The target was a DUF2089 domain-containing protein from Gammaproteobacteria: MVPSRLSCECGKLHVEGEVYLPPLARLGTEDRQLAEELILCGGNLTTLAKRFEITYPTVRKRLDGLIERLHEERRRDQQRIDDILNGMESGAIDPEAGTKLIEDMKHGL

The starting binder was an antibody Fv: VH: EVQLVESGGGVVQPGGSLRLSCAVSGFTISDYLMHWVRQAPGKGLDWVSLIEPDEDYTYYADSVKGRFTISRDSSKNSLYLQMNSLRTEDTALYYCAKSMKDDSGKLLNAIDIWGQGTMVTVSS VL: DIQMTQSPSSLSASVGDRVTITCRASQSVYDDLNWYQQKPGKAPKLLIYVASNLQSGVPSRFSGSGSGTDFTLTISSLQPEDFATYYCQQDYKLPFTFGPGTKVDIK

Here is the predicted structure of the unmutated complex.
């Protein structure tokens, strides 16, 4: 699934069309919060664990889950690229349009 | 053979102090989360404290924070609980306990090995 | 703190019965839920960890299920040696907390 509409916080301005989000942006809210806090802690898992009032095993488990879900989103991107390339080869997708789609995925919105 | 043997329990007046010890054999305590869990006579289980492999990271139940201190001595493979300012509600059987590792060797929180406990009675 | 409740507080059942014990957390603990068995005069014994994983050496008649706030321990065919008190415990967030226990008596 690819988002097709972005709206401003005011609700009056919209961007419509096929909107590609990079893999990290497609993770759930809790995974994104964990990733942000990990960066803010300088990558220190012990500091992160203390901030969340959880043990190191718990923070390690949550991070491993995030990593697995991020890898899955990256695999989905590769499959979509492969589908676009196959469509270009078969003639179902115009080669110039297909190249643009792949470039958009690599650079995001 | 894995063994956890608690000692140091006894009868003490309110406001007194005790130091519990747990002698461990069969594994290295600094590789695991180690816990104290207590059970008042006829009551349920009450988690007290833990110490992570990194000794700088200790945690306490609110009811004991500031009064109890968990520690370990890796050279003796022993866990300790220093209990100060004891109250009657601290009366319980105190278990030393160890968290497990999964099949891949990852440390988990679940407690797989418990000692037999040492009894602490706080009464005037 | 995350409060844990258990239902029922006690029960009596016959050998061979299917027994179900429930545990509820006051907020989501995901699958970070353990079950312990304690027989009179003995230390607790781990049965189930991470909601549904059977600890080594525990009979297969024991199973755990659930996630989030609602969890169940099931004994598929109650045996005489299953007379005990059963505790759930969350280990998602500190302080770790136990349920009040469910006492199972054999008729």
């Amino acid at each position: 699934m690819v988002p097709s509409r972005l709206s401003c916080e005011c609700g009056k301005l919209h961007v419509e069309g096929e909107v590609y989000l990079p893999p990290l942006a497609r993770l759930g809210t809790e995974d994104r919060q964990l990733a942000e806090e990990l960066i803010l802690c300088g990558g220190n898992l012990t500091t992160l664990a203390k901030r969340f009032e959880i043990t190191y095993p718990t923070v390690r488990k949550r991070l491993d889950g995030l990593i697995e879900r991020l890898h899955e989103e990256r695999r989905r991107d590769q499959q979509r690229i492969d589908d676009i390339l196959n469509g270009m080869e078969s003639g179902a997708i115009d080669p110039e349009a297909g190249t643009k789609l792949i470039e958009d995925m690599k650079h995001g919105l | 053979e894995v063994q956890l043997v608690e000692s140091g329990g006894g009868v003490v007046q309110p406001g007194g102090s005790l130091r519990l010890s747990c002698a461990v054999s069969g594994f290295t305590i600094s590789d695991y989360l180690m816990h104290w869990v207590r059970q008042a006579p006829g009551k349920g289980l009450d988690w007290v404290s833990l110490i992570e492999p990194d000794e700088d990271y200790t945690y306490y139940a609110d009811s004991v924070k500031g009064r109890f201190t968990i520690s370990r001595d890796s050279s003796k493979n022993s866990l300790y609980l220093q209990m100060n300012s004891l109250r009657t509600e601290d009366t319980a059987l105190y278990y030393c306990a160890k968290s497990m590792k999964d099949d891949s060797g990852k440390l988990l929180n679940a407690i797989d090995i418990w000692g037999q406990g040492t009894m602490v009675t706080v009464s005037s | 703190d995350i409060q844990m409740t258990q239902s029922p507080s006690s029960l009596s059942a016959s050998v061979g019965d299917r027994v179900t014990i429930t545990c509820r957390a006051s907020q989501s603990v995901y699958d970070d839920l353990n079950w312990y068995q304690q027989k009179p005069g003995k230390a607790p014994k781990l049965l189930i960890y991470v909601a549904s994983n059977l600890q080594s050496g525990v009979p297969s008649r024991f199973s755990g299920s659930g996630s989030g706030t609602d969890f169940t321990l099931t004994i598929s065919s109650l045996q005489p040696e299953d007379f005990a008190t059963y505790y759930c415990q969350q280990d998602y967030k500190l302080p770790f907390t136990f349920g009040p226990g469910t006492k199972v008596d054999i008729k």

The site centred on the target loop E53–I54–T55 and included helical residues on either side, among them T46, K50, Y56, P57, T58, K61 and D64, with E30 nearby. Binder residues carry H: or L: for the heavy or light chain, and target residues have no prefix. Numbering is sequential along each chain. All structures and outcomes here were computed from predicted interfaces, not measured. Each variant was compared with the template, the best design up to that point.

The first variant combined H:N109G, L:Y30E and L:D91T. H:N109 had hydrogen-bonded to T55 and T58, L:Y30 had hydrogen-bonded to E30, and L:D91 had grazed T58. The result was a much poorer predicted binder, with no reliable placement on the target. Glycine cannot make side-chain hydrogen bonds, and the new glutamate may have repelled E30.

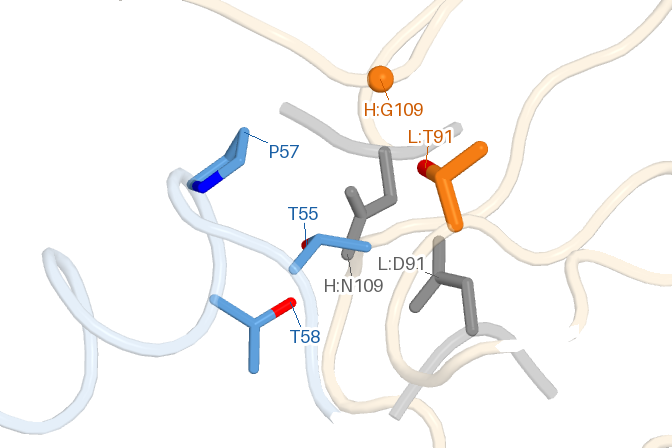
H:N109G and L:D91T are shown near T55, P57 and T58, with old side chains gray, new ones orange and target residues blue. Throughout, dashed lines are the polar contacts of just the one model drawn; the text follows the consensus of the predictions, so the two can differ.

H:N109D changed the same asparagine, while L:K93R replaced a lysine lying against E53 and I54. Together they were expected to reduce affinity. The aspartate kept the bonds to T55 and T58, but the arginine sat near R62, suggesting repulsion between positive charges.

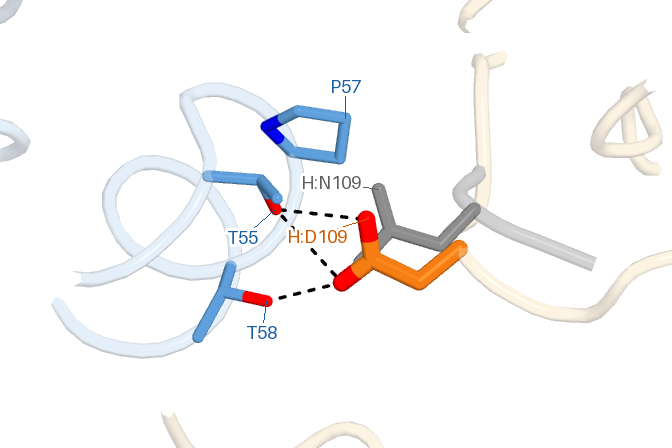
H:N109D is shown with T55, P57 and T58.

Next came H:K106E, H:I111M and L:F96W. H:K106 had formed a salt bridge with D64, H:I111 had no steady contact, and L:F96 had rested on T55. This was a poorer predicted binder. Charge reversal removed the bridge, and although tryptophan still met T55, the backbone hydrogen bond from L:L94 to E53 disappeared. Either loss could have mattered.

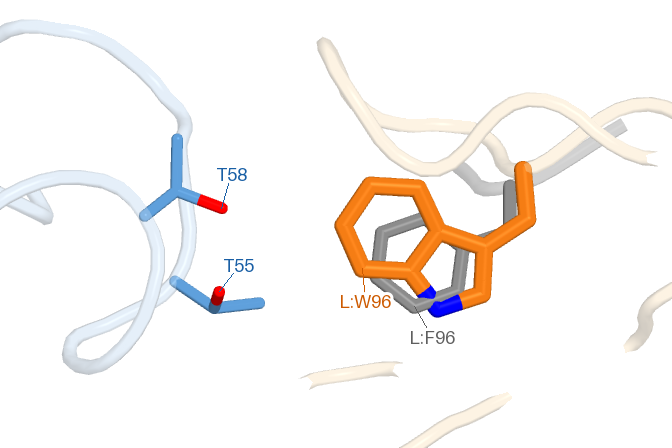
L:F96W is shown beside T55 and T58.

H:Y57I, L:D91Q and L:L94P altered a tyrosine against T46 and K50, an aspartate grazing T58, and a leucine covering E53 to T55. Predicted affinity was essentially unchanged, and the template stayed. Isoleucine kept only K50, and proline, which lacks a backbone NH, lost the E53 bond and kept only T55. New packing of H:L50 against T55 may have compensated.

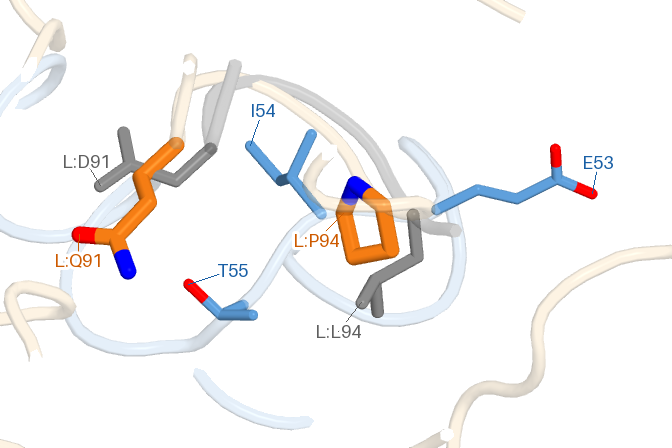
L:L94P and L:D91Q are shown with E53, I54 and T55.

In H:L33W, H:L108M and L:K93Q, the original side chains had pressed against T55 and P57, brushed P57, and lain along E53 and I54, respectively. The combination was expected to reduce affinity sharply. No dependable complex emerged, perhaps because tryptophan was too bulky for the centre of the site.

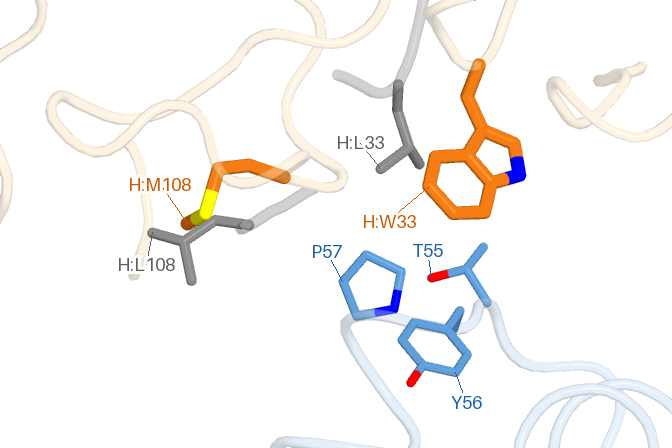
H:L33W and H:L108M are shown near T55, Y56 and P57.

H:L33F changed that leucine again, alongside H:Y57L at the contact with T46 and K50 and H:K106Y at the D64 salt bridge. This too was a far poorer predicted binder, without a credible pose. Crowding at H:33 was again possible, but could not be separated from the other changes.

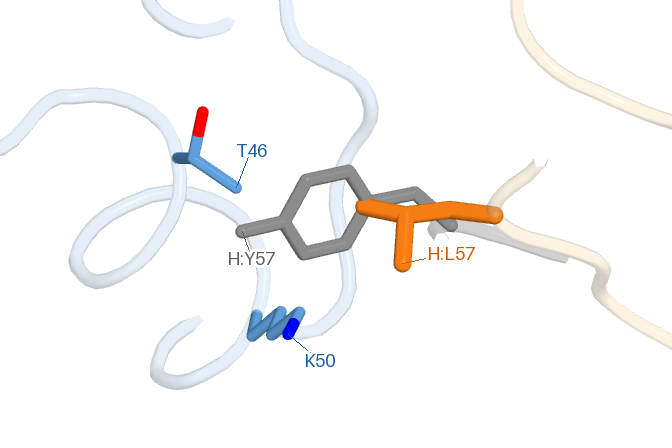
H:Y57L is shown with T46 and K50.

Another variant carried H:L108F, L:D31Q and L:Y92M, at residues that had brushed P57, formed a salt bridge with K61 and leaned on T58. A large fall in affinity was predicted. Phenylalanine still only brushed P57, glutamine let go of K61, and methionine made glancing contacts. Losing both a charge pair and a broad ring probably weakened the light chain's hold.

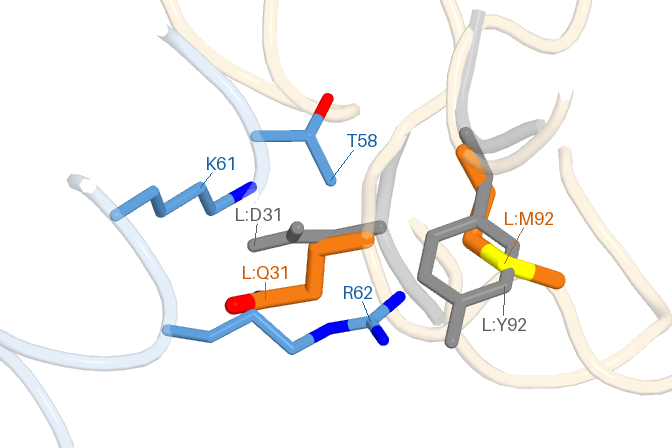
L:Y92M and L:D31Q are shown with T58, K61 and R62.

H:L50M, H:Y57F and L:K93S replaced a leucine just reaching T55, the tyrosine against T46 and K50, and the lysine along E53 and I54. They gave a poorer predicted binder. Phenylalanine preserved the tyrosine's contacts, and methionine settled against T55, but H:L33 lost that threonine and serine scarcely reached the loop. The losses apparently outweighed the gain.

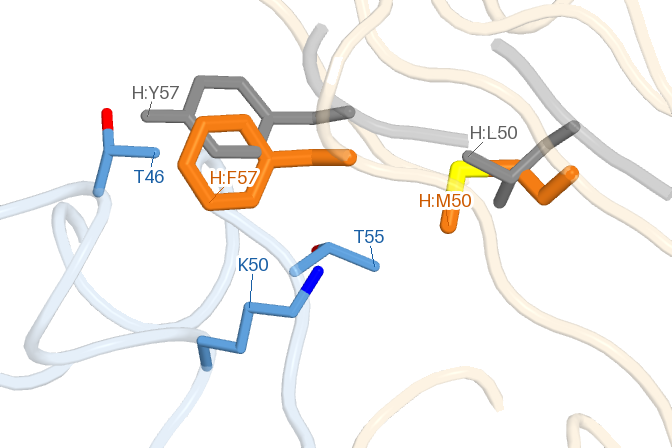
H:Y57F and H:L50M are shown with T46, K50 and T55.

H:Y59T, L:Y30F and L:Y92F replaced tyrosines that had skimmed K50 and I54, hydrogen-bonded to E30, and leaned on T58. This variant was a better predicted binder and became the template, carrying all three edits forward. H:T59 made no steady contact, L:F30 grazed E30, and L:F92 remained against T58. The contacts did not explain the gain, though the E30 hydrogen bond was evidently dispensable here.

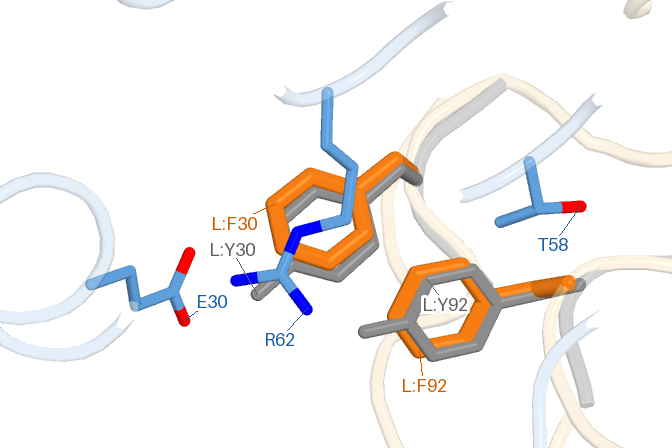
L:Y92F and L:Y30F are shown with E30, T58 and R62.

The next edits were H:E52D, L:F92Y and L:K93R. H:E52 had lain against T55 and hydrogen-bonded to the Y56 backbone, L:F92 had met T58, and L:K93 had met E53. Affinity was expected to decline. The shorter aspartate kept its bond but lost T55, tyrosine shifted to R62, and arginine bonded to the F52 backbone. Thinner packing around T55 and T58 was a plausible cause.

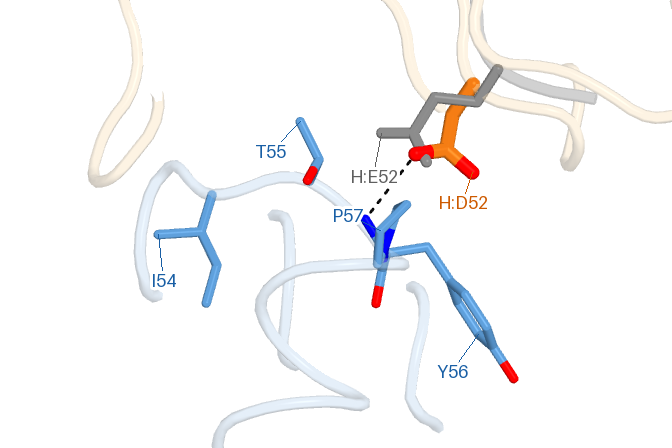
H:E52D is shown with I54, T55, Y56 and P57.

H:L33D was then paired with L:F92Y, changing the leucine against T55 and P57 and the ring against T58. The pair made a much poorer predicted binder. Tyrosine kept T58 and added a hydrogen bond to R62, whereas aspartate only grazed P57. Placing a charge where nonpolar packing had been was the likelier fault.

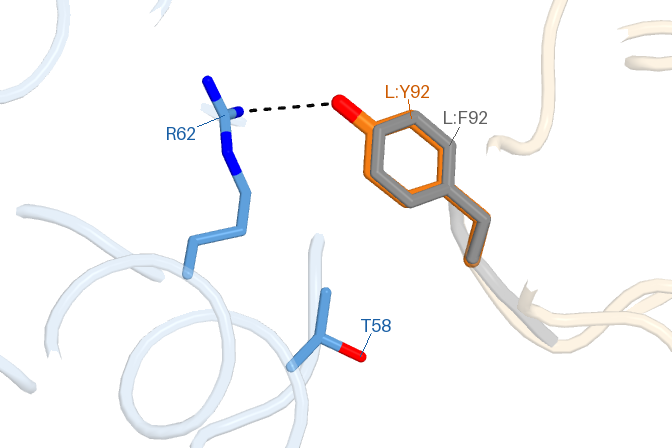
L:F92Y is shown beside T58 and R62.

H:L33Y, L:F30Y and L:L94F enlarged residues that had met T55 and P57, grazed E30, and covered E53 to T55. They were expected to reduce affinity greatly. The new rings kept those contacts and L:Y30 regained its hydrogen bond, but H:E52 lost T55 and Y56, and H:L107 lost P57. The added bulk may have displaced these neighbours.

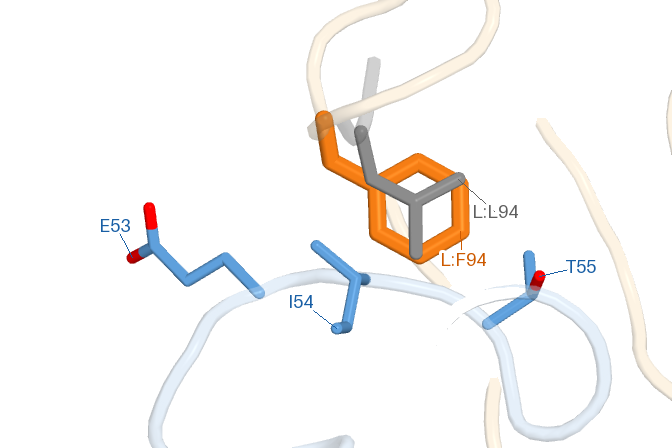
L:L94F is shown with E53, I54 and T55.

H:L33V, H:N109G and L:F30Y changed the leucine against T55 and P57, the asparagine bonded to T55 and T58, and the ring near E30. Predicted binding was far poorer, and no trustworthy pose was found. Shrinking both heavy-chain residues probably left T55 poorly held.

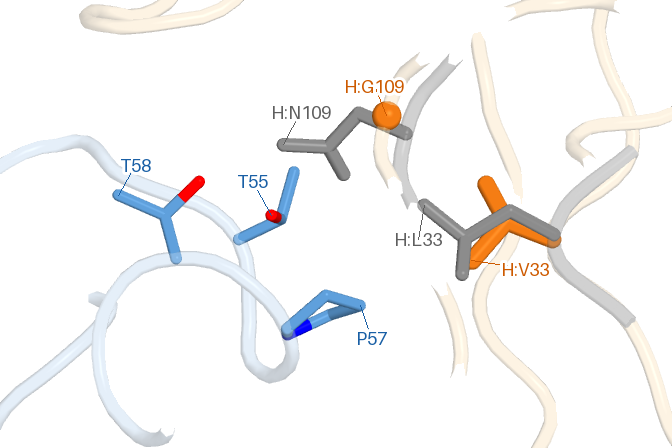
H:N109G and H:L33V are shown near T55, P57 and T58, with the variant laid onto the template's pose.

H:E55T, H:L107G and L:V50A trimmed residues that had brushed T46, rested on P57 and brushed K61. The variant was neither a better nor a poorer predicted binder, so the template was retained. Each replacement made only light contact, while L:K93 gained I54. These side chains seemed to contribute little in this template.

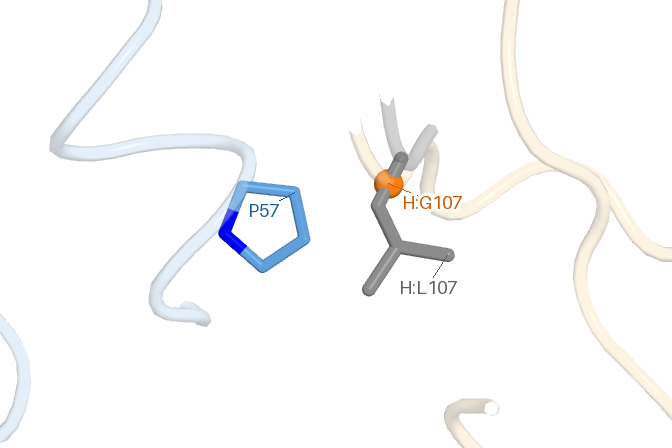
H:L107G is shown beside P57.

L:F30G, L:D31F and L:D91S replaced the ring near E30, a salt-bridge partner of K61 and the aspartate grazing T58. A steep loss of affinity was expected. Neither L:G30 nor L:F31 held the target, and L:F92 lost T58. As with L:D31Q, removing the charge facing K61 was a likely contributor.

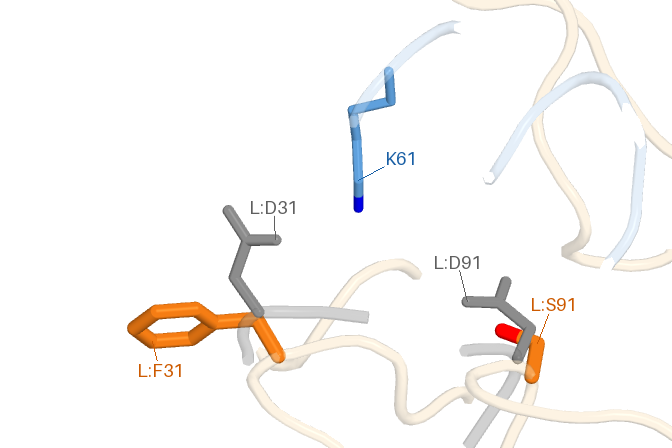
L:D31F and L:D91S are shown with K61.

H:Y57R and H:L108G changed the tyrosine against T46 and K50 and the leucine brushing P57. The pair was expected to enhance affinity, and both edits entered the template. Arginine stayed against K50 and hydrogen-bonded to the I54 backbone, while glycine still brushed P57. H:D54 now bonded to T46 and nestled against T46 and Y56. A closer fit of this heavy-chain loop probably helped, although neither edit was tested alone.

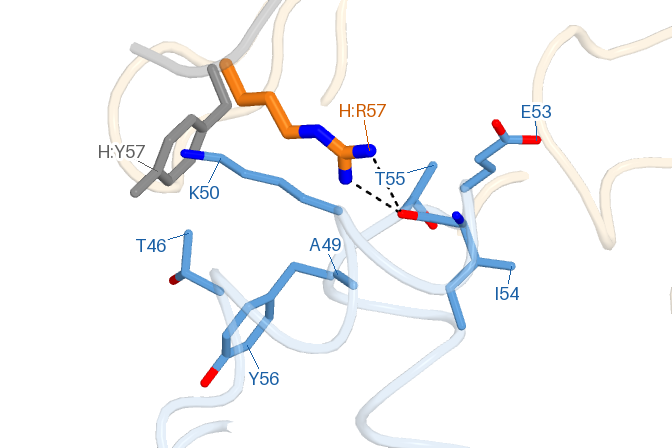
H:Y57R is shown with T46, K50, I54 and neighbouring target residues.

H:E55K, H:R57Y and L:F92L followed. In this template H:E55 had met T46 and formed a salt bridge with K50, H:R57 had bonded to the I54 backbone, and L:F92 had leaned on T58. The variant was a far poorer predicted binder. Lysine lost contact, perhaps repelled by K50, tyrosine gave up the backbone bond, and leucine only skimmed I54 and T58. H:D54 also lost its packing, suggesting that the loop's contacts depended on one another.

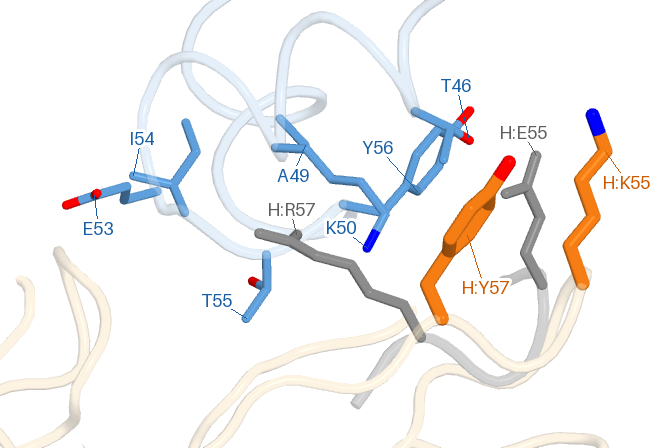
H:R57Y and H:E55K are shown with T46, K50, I54 and neighbouring target residues.

H:D54R and L:D32A removed aspartates that had engaged T46 and Y56 and formed a salt bridge with K61, respectively. They were expected to reduce affinity severely. Arginine kept only Y56, and alanine made no steady contact. A new salt bridge between L:K93 and E53 apparently could not offset these losses.

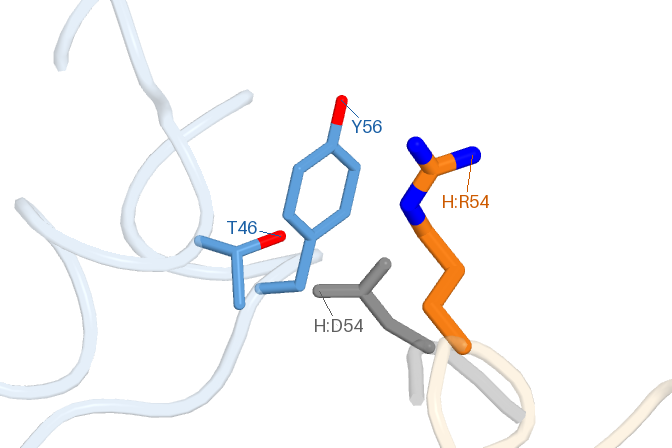
H:D54R is shown beside T46 and Y56.

The best design carried H:Y57R, H:Y59T, H:L108G, L:Y30F and L:Y92F. It was a better predicted binder than the start, with a moderately confident modelled interface.

Its sequence was: VH: EVQLVESGGGVVQPGGSLRLSCAVSGFTISDYLMHWVRQAPGKGLDWVSLIEPDEDRTTYADSVKGRFTISRDSSKNSLYLQMNSLRTEDTALYYCAKSMKDDSGKLGNAIDIWGQGTMVTVSS VL: DIQMTQSPSSLSASVGDRVTITCRASQSVFDDLNWYQQKPGKAPKLLIYVASNLQSGVPSRFSGSGSGTDFTLTISSLQPEDFATYYCQQDFKLPFTFGPGTKVDIK

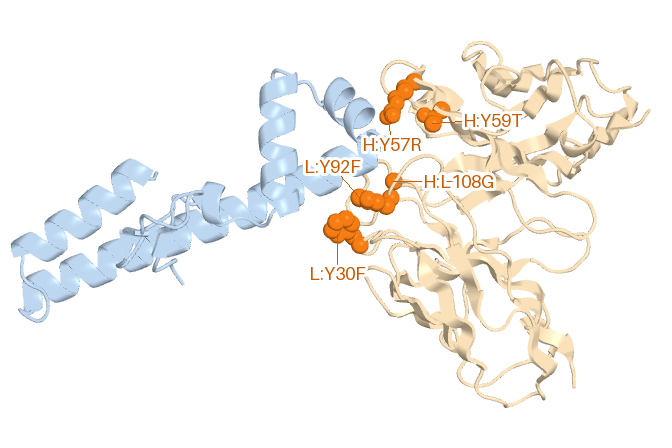
The final complex is shown with the target pale blue, the binder pale orange and side chains that differ from the start as orange spheres.

Because edits always came in groups, preferences at single positions remained inferences. The predictions favored a close fit around T55, P57 and T58: leucine at H:33, a hydrogen-bonding amide at H:109, the full reach of glutamate at H:52, and aromatic rings at L:92 and L:96. L:L94 and L:K93 covered the target loop, although proline at L:94 was tolerated in one combination. Around T46, K50 and the I54 backbone, the favored set was acidic H:D54 and H:E55 with the long hydrogen-bond donor H:R57. K61 was best met by aspartates at both L:31 and L:32.

The predictions argued against bulkier, smaller or charged replacements for H:L33, glycine at H:109, non-aromatic residues at L:92, arginine at L:93, and removal of the acids facing K61 or, in the final arrangement, T46 and K50.